Engineer: What is the target?

Analyst: DndE, a bacterial DNA sulfur modification protein, possibly just one domain of it. The site is mostly helical, a hydrophobic surface bordered by polar residues and loops.

Engineer: The target sequence is MRLRATPQSRRATSGSKWSSLMLPKRLRISKGATDNLKMLKGRTGLTPNLICRMALLLSLEDGPKGGLRNVEDLGSEFNSPTLFGEFAFLFESLIRQVHGELDTRQCAAVIVSHIDDGLERLRKSRSLSDLVQHSGLLSSVE

The starting 72-residue minibinder is MKVDLEKSSDYEQVQYFMLERAFAAFHSALVGRGRMPEEEFERKKEKYREKAYAKGVDALPKTLEEFIEDIE

Computed backbone of the complex, before any changes:
């Protein structure tokens, strides 16, 4: 059997939608994170999705260490479009910068860990105003 | 344009928090890791910050690479 020159590779558009190469389609956080979310929702009035995004940003800002915890995934489940909203590409890019290229399973693990870490950082918040003041958003109070 | 939190709704306050945390994460990933000079970061940040406060997260760069490669 004779080897021929490589046939023209056809870039077939697969039937799959645009999806992140790294981000999981669904994510289950820890029971501890679930409990923290309930508390933070009560204190801030924010939805769990928004709180998780805030937590993830805070944790990723501080580097990879918050993403390396061994965290159980027995709590609430989110679908990724709802969890990440319009921030999906931002989170993927940040995770890639902080952790390098990950497969989907590895990415899920670091996200769950970062959410746990970030929620611990947010736990000190008593209100939405307190969170906003901690962001460095405020100009001079005077 | 400065943000007046006294006149901001809860939704706007969350939006501002998310935007500032996104810029802080960009700073850590780029400046903190020696990938961008502070002066360049601050210039690009202020360009995107004004747009993002006016239009929300849609005005943010979608990736760090987009932020780095922006030549405006």
């Amino acid at each position: 059997m004779r080897l021929r020159a490589t046939p023209q590779s056809r870039r077939a558009t697969s039937g799959s939608k645009w999806s992140s190469l790294m981000l999981p389609k669904r994510l289950r956080i820890s029971k501890g994170a679930t409990d923290n979310l309930k508390m933070l929702k009560g204190r801030t009035g924010l939805t769990p999705n928004l709180i998780c995004r805030m937590a993830l940003l805070l944790s990723l800002e501080d580097g990879p260490k918050g993403g390396l915890r061994n965290v159980e995934d027995l709590g609430s489940e989110f679908n990724s479009p709802t969890l990440f909203g319009e921030f999906a590409f931002l989170f993927e890019s940040l995770i890639r910068q902080v952790h390098g290229e990950l497969d989907t399973r590895q990415c899920a693990a670091v996200i769950v860990s970062h959410i746990d870490d970030g929620l611990e950082r947010l736990r000190k918040s008593r209100s939405l105003s307190d969170l906003v003041q901690h962001s460095g958003l405020l100009s001079s109070v005077e | 344009m400065k943000v007046d939190l006294e006149k901001s709704s809860d939704y706007e306050q969350v939006q501002y928090f998310m935007l500032e945390r996104a810029f802080a994460a960009f700073h850590s990933a780029l400046v903190g890791r020696g990938r961008m000079p502070e002066e360049e970061f601050e210039r690009k940040k202020e360009k995107y910050r004004e747009k993002a406060y006016a239009k929300g997260v849609d005005a943010l760069p979608k990736t760090l690479e987009e932020f780095i490669e922006d030549i405006e």

How do they meet?

Analyst: The binder's first helix lies across target L50, M54, L57, L94 and L128, while its third helix reaches target F87, L90 and S93. All structures and effects on binding here are computed, not measured. Each variant is compared with the parent, the best design so far.

Engineer: Were the binder to carry S28R, how would it fare?

Analyst: Likely on par with the parent. S28, in the first helix, hydrogen-bonds to the backbone of target E61. Arginine gives that up and rests against target G63, so the bond appears dispensable. Serine stays.

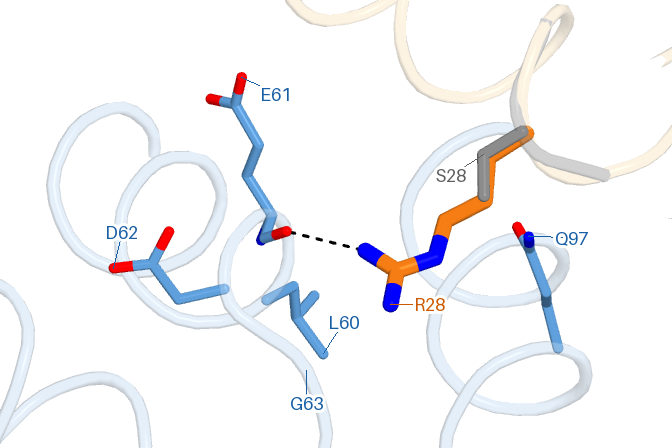
S28R near target E61 and G63, with the old side chain gray, the new one orange and target residues blue. Dashes in these pictures mark polar contacts in a single prediction; only those that persist from model to model count as bonds in the text.

Engineer: Is V3I deleterious to binding?

Analyst: No, it is predicted to be strongly advantageous, and this variant becomes the parent. Neither residue at this loop position touches the target steadily. Elsewhere, binder Q13 gains a hydrogen bond to target S129, binder Y16 meets target V132, and binder L5 trades target L138 for Q133. The extra methyl group may act indirectly, by reseating the binder's N-terminal end.

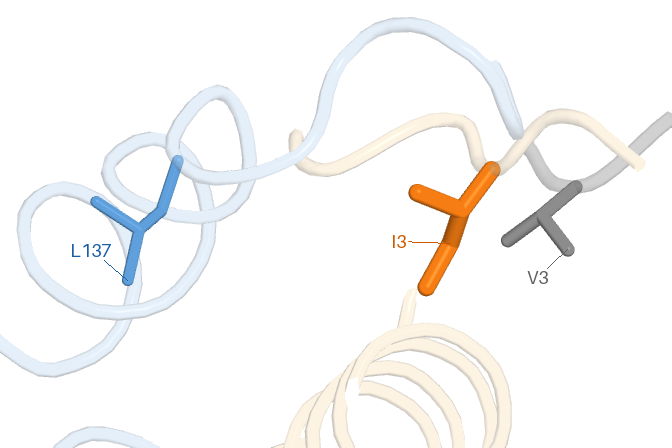
V3I with target L137.

Engineer: Is binding gained or reduced with K45A?

Analyst: Neither; it is predicted to be about unchanged. The pose shifts, but neither lysine nor alanine at this second-helix position has a lasting target contact, which may be why the charge can go. The parent keeps K45.

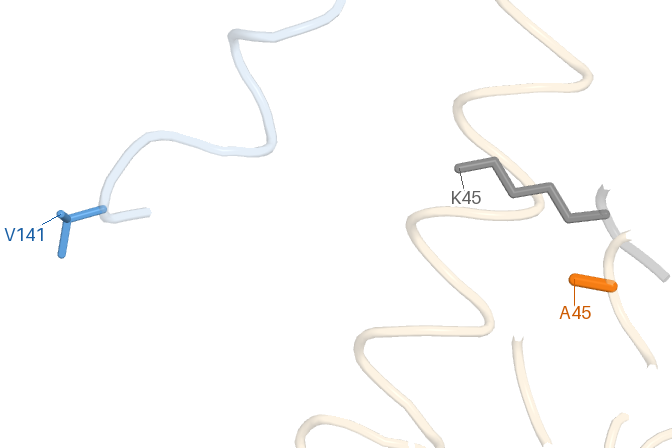
K45A with target V141.

Engineer: What does A25T do to affinity?

Analyst: It reduces predicted affinity sharply, so alanine stays. A25, in the first helix, fits against target E61 and L94; threonine keeps only L94. The pose moves, and although binder F26 and A29 pick up target L94 and Q97, the contacts that arrived with V3I disappear. A beta-branched side chain is probably too bulky where the helix lies so close, and it also favors helix less than alanine does.

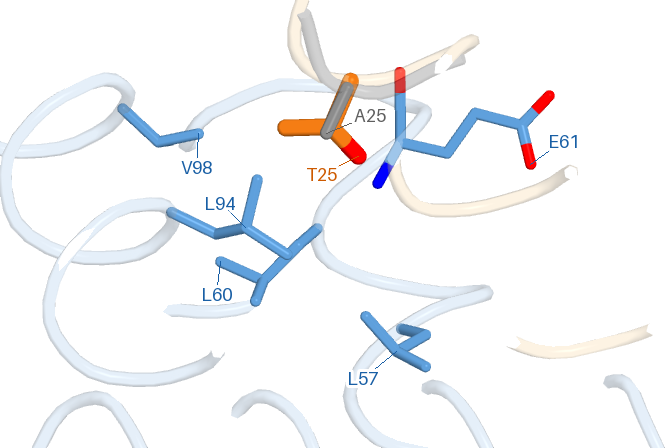
A25T among target L57, E61 and L94.

Engineer: If I introduce R21M, what happens to binding?

Analyst: Predicted binding decreases greatly, and the edit is dropped. R21, in the first helix, lays its carbon chain on target L57 and L58, forms a salt bridge with target E61 and hydrogen-bonds to the backbone of target S135. Methionine could imitate the carbon chain but not the charged tip, suggesting that those polar bonds anchor the helix. The variant has no reliable pose, so its own contacts are unknown.

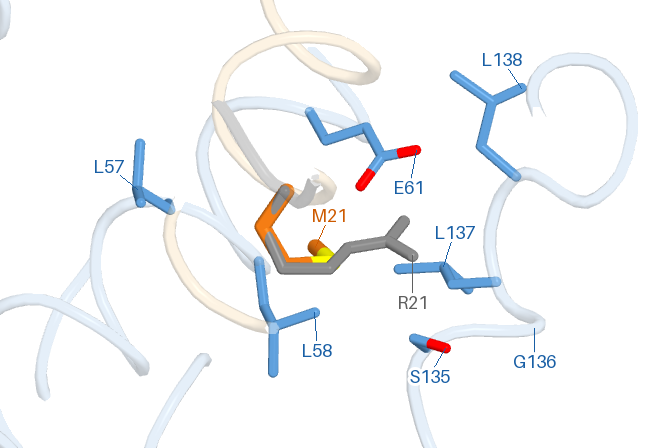
R21M near target L57, L58, E61 and S135.

Engineer: Suppose someone swapped in T63I. Would that be an upgrade?

Analyst: Yes, a large predicted upgrade, and the parent now carries V3I/T63I. In the third helix, T63 touches target W18 and F89, whereas isoleucine has no persistent target contact. The binder shifts, bringing its Q15, M18 and A22 onto target F87, F91 and L90, while its L5 loses target V132 and Q133 and its Q13 loses the bond to target S129. Better seating on the hydrophobic patch may contribute, but the contacts don't show how isoleucine brings that about.

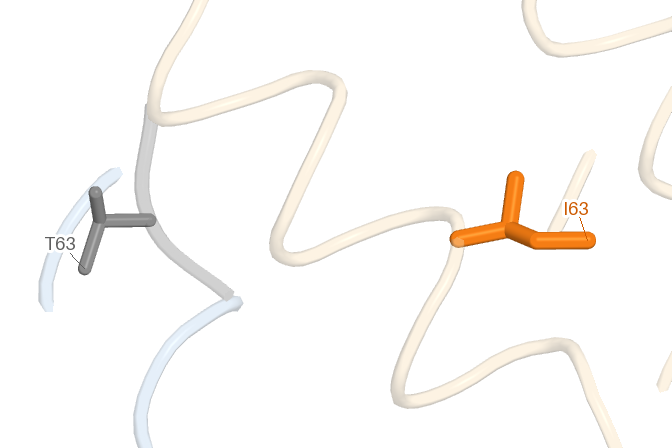
T63I, with no target residue near enough to be drawn.

Engineer: How would a binder with S28W fare?

Analyst: Probably level with the parent, which keeps serine. Tryptophan gives up the hydrogen bond to the backbone of target E61 and spreads over target D62, G63, P64 and V98, while binder F17 and M18 lose target L58 and F91. As with arginine, there seems to be room for bulk here but no net reward.

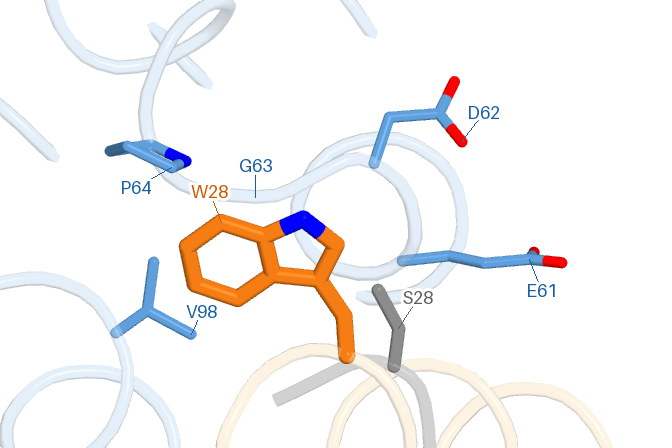
S28W beside target E61, D62, G63, P64 and V98.

Engineer: Does F17T harm binding?

Analyst: No, it is predicted to be neutral, and it isn't kept. F17, in the first helix, touches target M54, L58, L131 and S135; the smaller threonine reaches only M54. Binder V14, Q15 and M18 lose some packing too. The contacts don't explain why so much loss is tolerated.

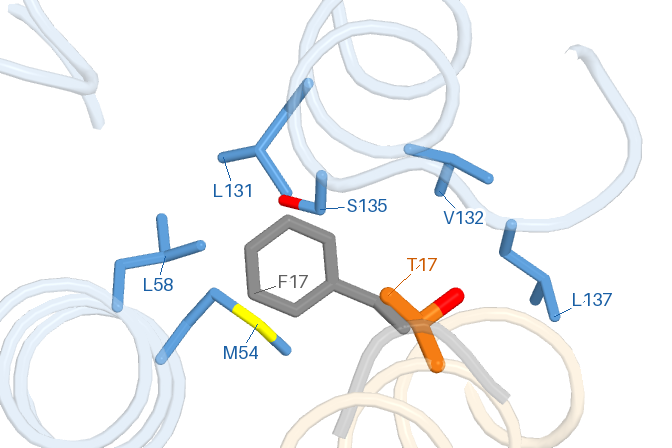
F17T among target M54, L58, L131 and S135.

Engineer: Do we gain or lose binding with E20I?

Analyst: Neither, as modelled. In the first helix, E20 only grazes target L137, and isoleucine packs against it, a natural hydrophobic pairing. But binder F17, A29 and L60 lose target L131, Q97 and F87, which may cancel any benefit. Glutamate remains.

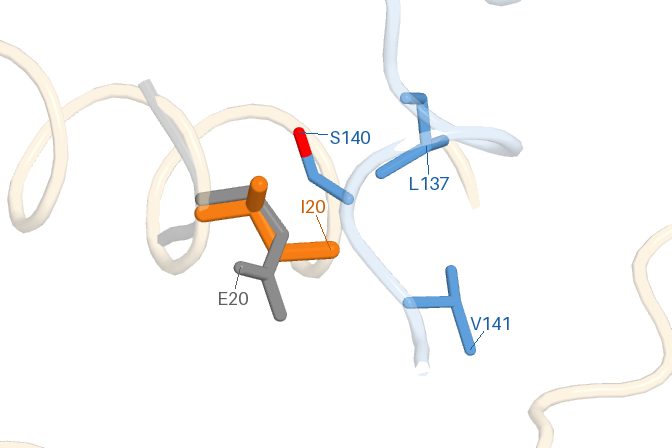
E20I near target L137, S140 and V141.

Engineer: What is the effect of D10T on affinity?

Analyst: It leaves predicted affinity about where it was. D10, early in the first helix, lies against target L128. With threonine the pose shifts and this position meets target S135, while binder F17 moves off target L58 and S135 and onto S127. The acidic group seems unnecessary, but the parent stays as it is.

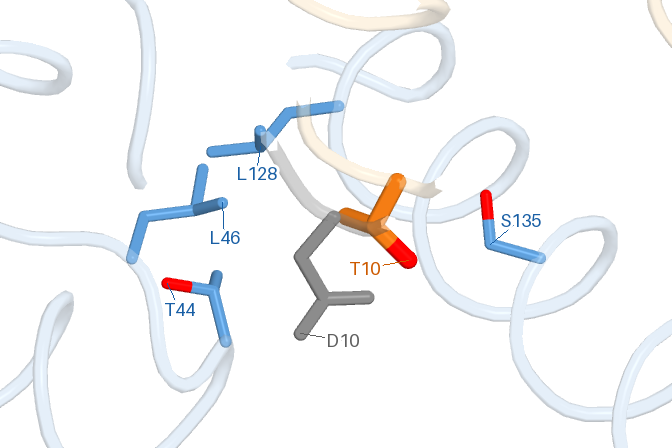
D10T with target L46, L128 and S135.

Engineer: Say I introduce F17K. What happens?

Analyst: Computed binding stays put, so phenylalanine is retained. In a shifted pose, lysine leaves target M54, L58 and L131, keeps S135 and reaches V132 and L137. Binder M18 picks up target M54 but loses F91. Its flexibility may let lysine pack with its carbon chain while keeping its charge in water. Like threonine, it suggests the ring is optional.

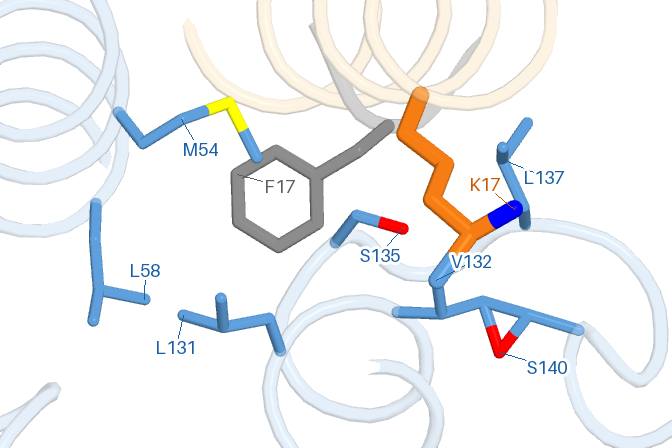
F17K among target M54, V132, S135 and L137.

Engineer: Would swapping in L5F be an upgrade?

Analyst: No, more of a wash in the predictions. L5, in the N-terminal loop, rests on target L137, and phenylalanine covers both L137 and L138. Extra hydrophobic contact between loops may be too peripheral to matter. Leucine stays.

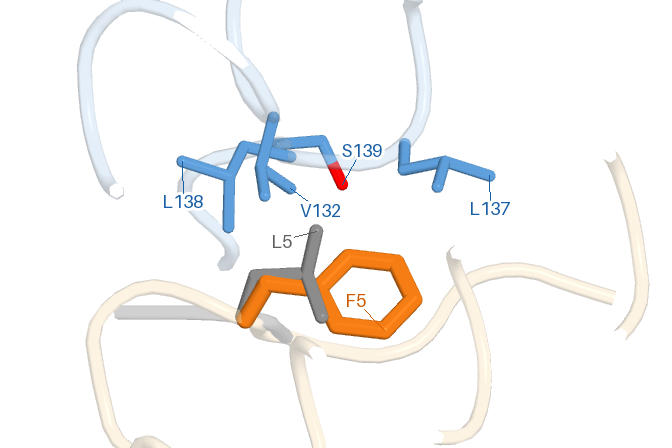
L5F beside target L137 and L138.

Engineer: With Y53F, how would the binder compare?

Analyst: It is expected to match the parent, and isn't adopted. Binder Y53, in the second helix, just brushes target L137. Without the hydroxyl, the ring settles against target V141, apparently exchanging one marginal contact for another.

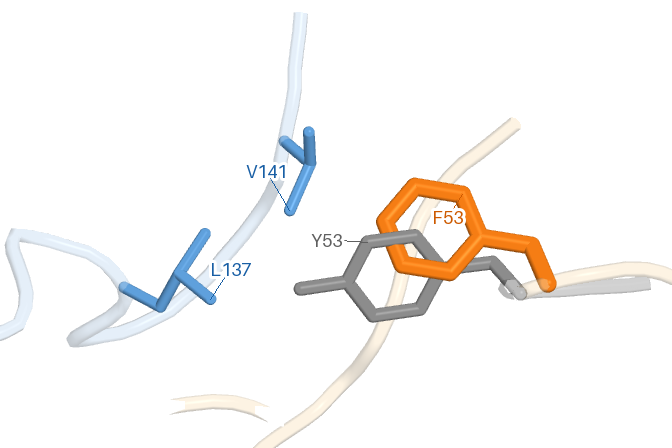
Y53F with target L137 and V141.

Engineer: Is D10W deleterious?

Analyst: No, the prediction is neutral, and aspartate stays. Tryptophan leaves target L128, packs against target L46 and hydrogen-bonds to the backbone of target T44. Meanwhile binder V14, Q15 and M18 lose target L50, F87 and F91. Taken with D10T, this suggests a position that accommodates very different side chains by changing partners.

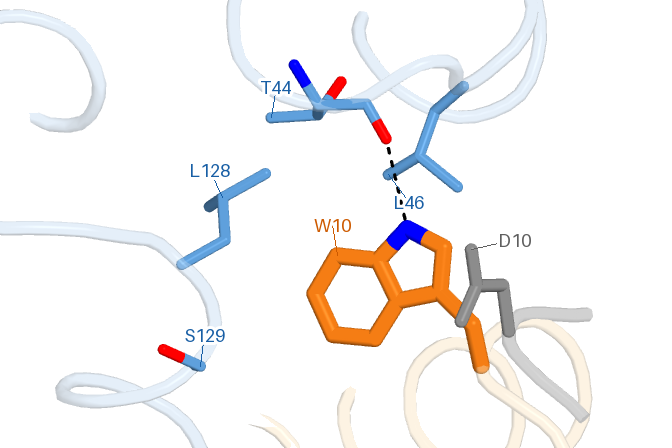
D10W near target T44, L46 and L128.

Engineer: Does R33V strengthen or weaken binding?

Analyst: Neither, by the predictions. R33, at the end of the first helix, touches target V98 and hydrogen-bonds to its backbone. The short valine makes no regular target contact. A bond at the rim probably adds little because water can replace it. The parent keeps arginine.

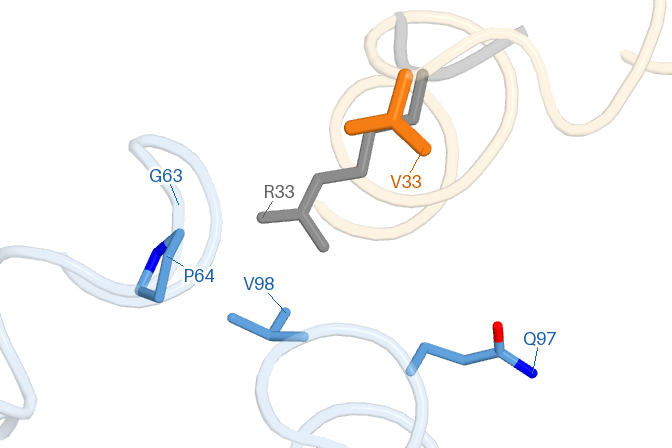
R33V near target Q97 and V98.

Engineer: What does E65L do to affinity?

Analyst: Modelled affinity hardly moves. In the third helix, glutamate and leucine both lean on target F89. The carbon portion of glutamate may already supply what that ring needs, and the edit isn't carried forward.

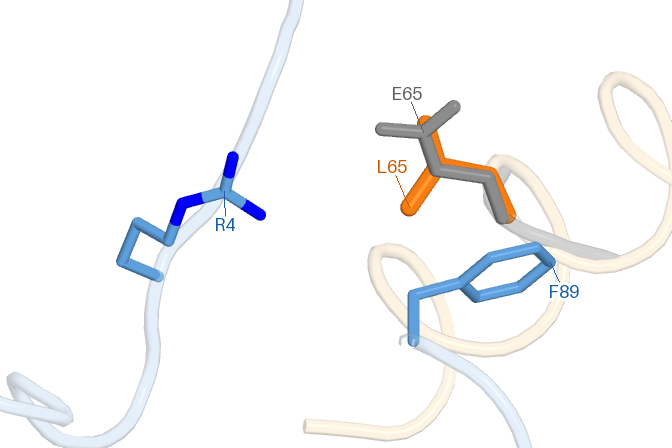
E65L with target R4 and F89.

Engineer: If Q13T goes in, what happens to binding?

Analyst: It is predicted to hold steady, so glutamine remains. Q13, in the first helix, contacts target L128. Threonine keeps that and adds target V132, while binder I3 and L5 reach target L137 and S129. Its methyl group suits these hydrophobic neighbours, but the added packing yields no clear benefit.

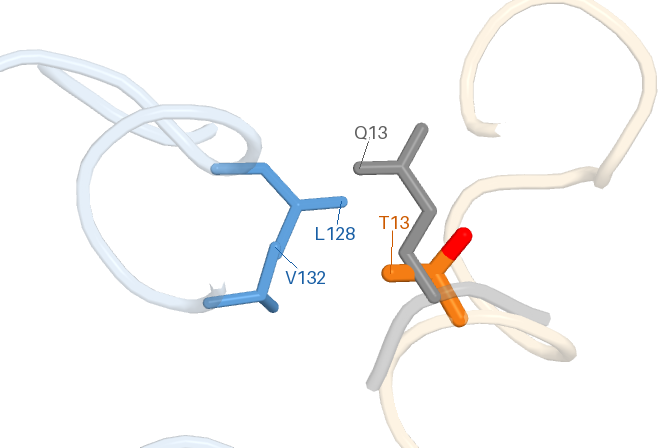
Q13T beside target L128 and V132.

Engineer: Suppose A24R were swapped in. Is that an improvement?

Analyst: No, it is computed to be about even. A24, in the first helix, touches target E61, and arginine adds a salt bridge to it. Binder R21 gains a bond to the backbone of target H134, while binder F17 loses target L131. Since R21 already pairs with that glutamate, another positive charge may be redundant. Alanine stays.

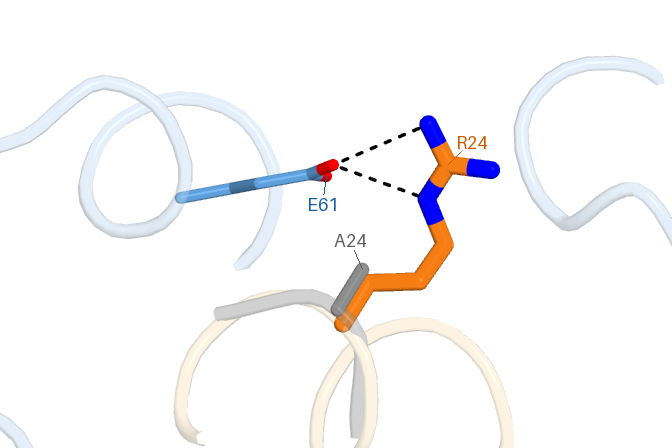
A24R with target E61.

Engineer: Were the binder to carry F17W, how would it do?

Analyst: Likely about as well as the parent, so it isn't kept. Tryptophan holds target M54, L58 and S135 and exchanges L131 for V132, while binder M18 and R21 lose target F91 and L58. With threonine, lysine and tryptophan all tolerated, this position appears far less selective than its packing suggests.

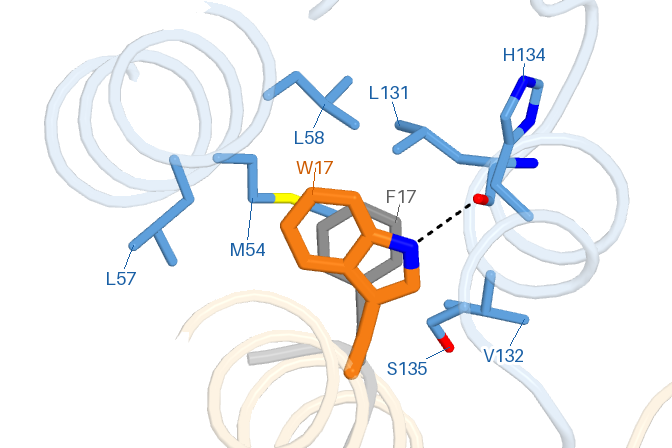
F17W among target M54, L58, V132 and S135.

Engineer: Which design comes out best overall?

Analyst: V3I/T63I, predicted to bind far better than the start, with a confidently modelled interface. Its sequence is MKIDLEKSSDYEQVQYFMLERAFAAFHSALVGRGRMPEEEFERKKEKYREKAYAKGVDALPKILEEFIEDIE

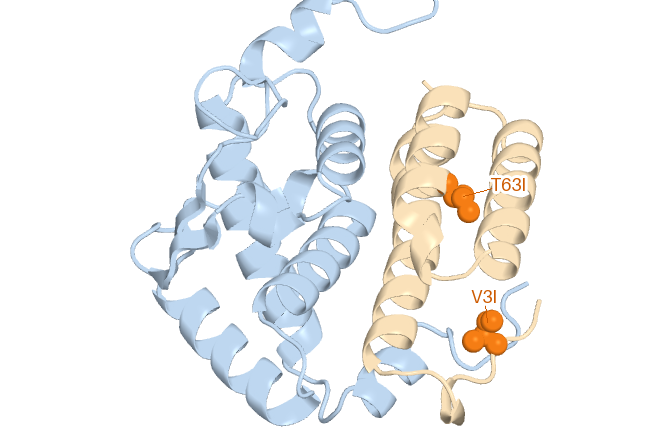
The final complex, with the target pale blue, the binder pale orange and the side chains of V3I/T63I as orange spheres.

Engineer: So what does this target want from a binder?

Analyst: The predictions favor a helix lying close along its hydrophobic surface. The clearest preferences are binder R21, a long positive side chain that crosses target L57 and L58 to reach E61 and the S135 backbone, and binder A25, a small one against target L94. Avoid trading that charge for a plain hydrophobic chain, or putting a branched residue like threonine at 25.

Binder V14, M18, A22 and F26 supply nonpolar packing across target L50, M54, F87, F91 and L90, and binder L64 and I68 cover target F89, though no variant tests these positions. Isoleucine is favored at binder positions 3 and 63, apparently for indirect reasons. Binder positions 10, 17 and 28 accept varied side chains, and the predictions give no reason to chase extra bulk at the rim or another salt bridge to target E61.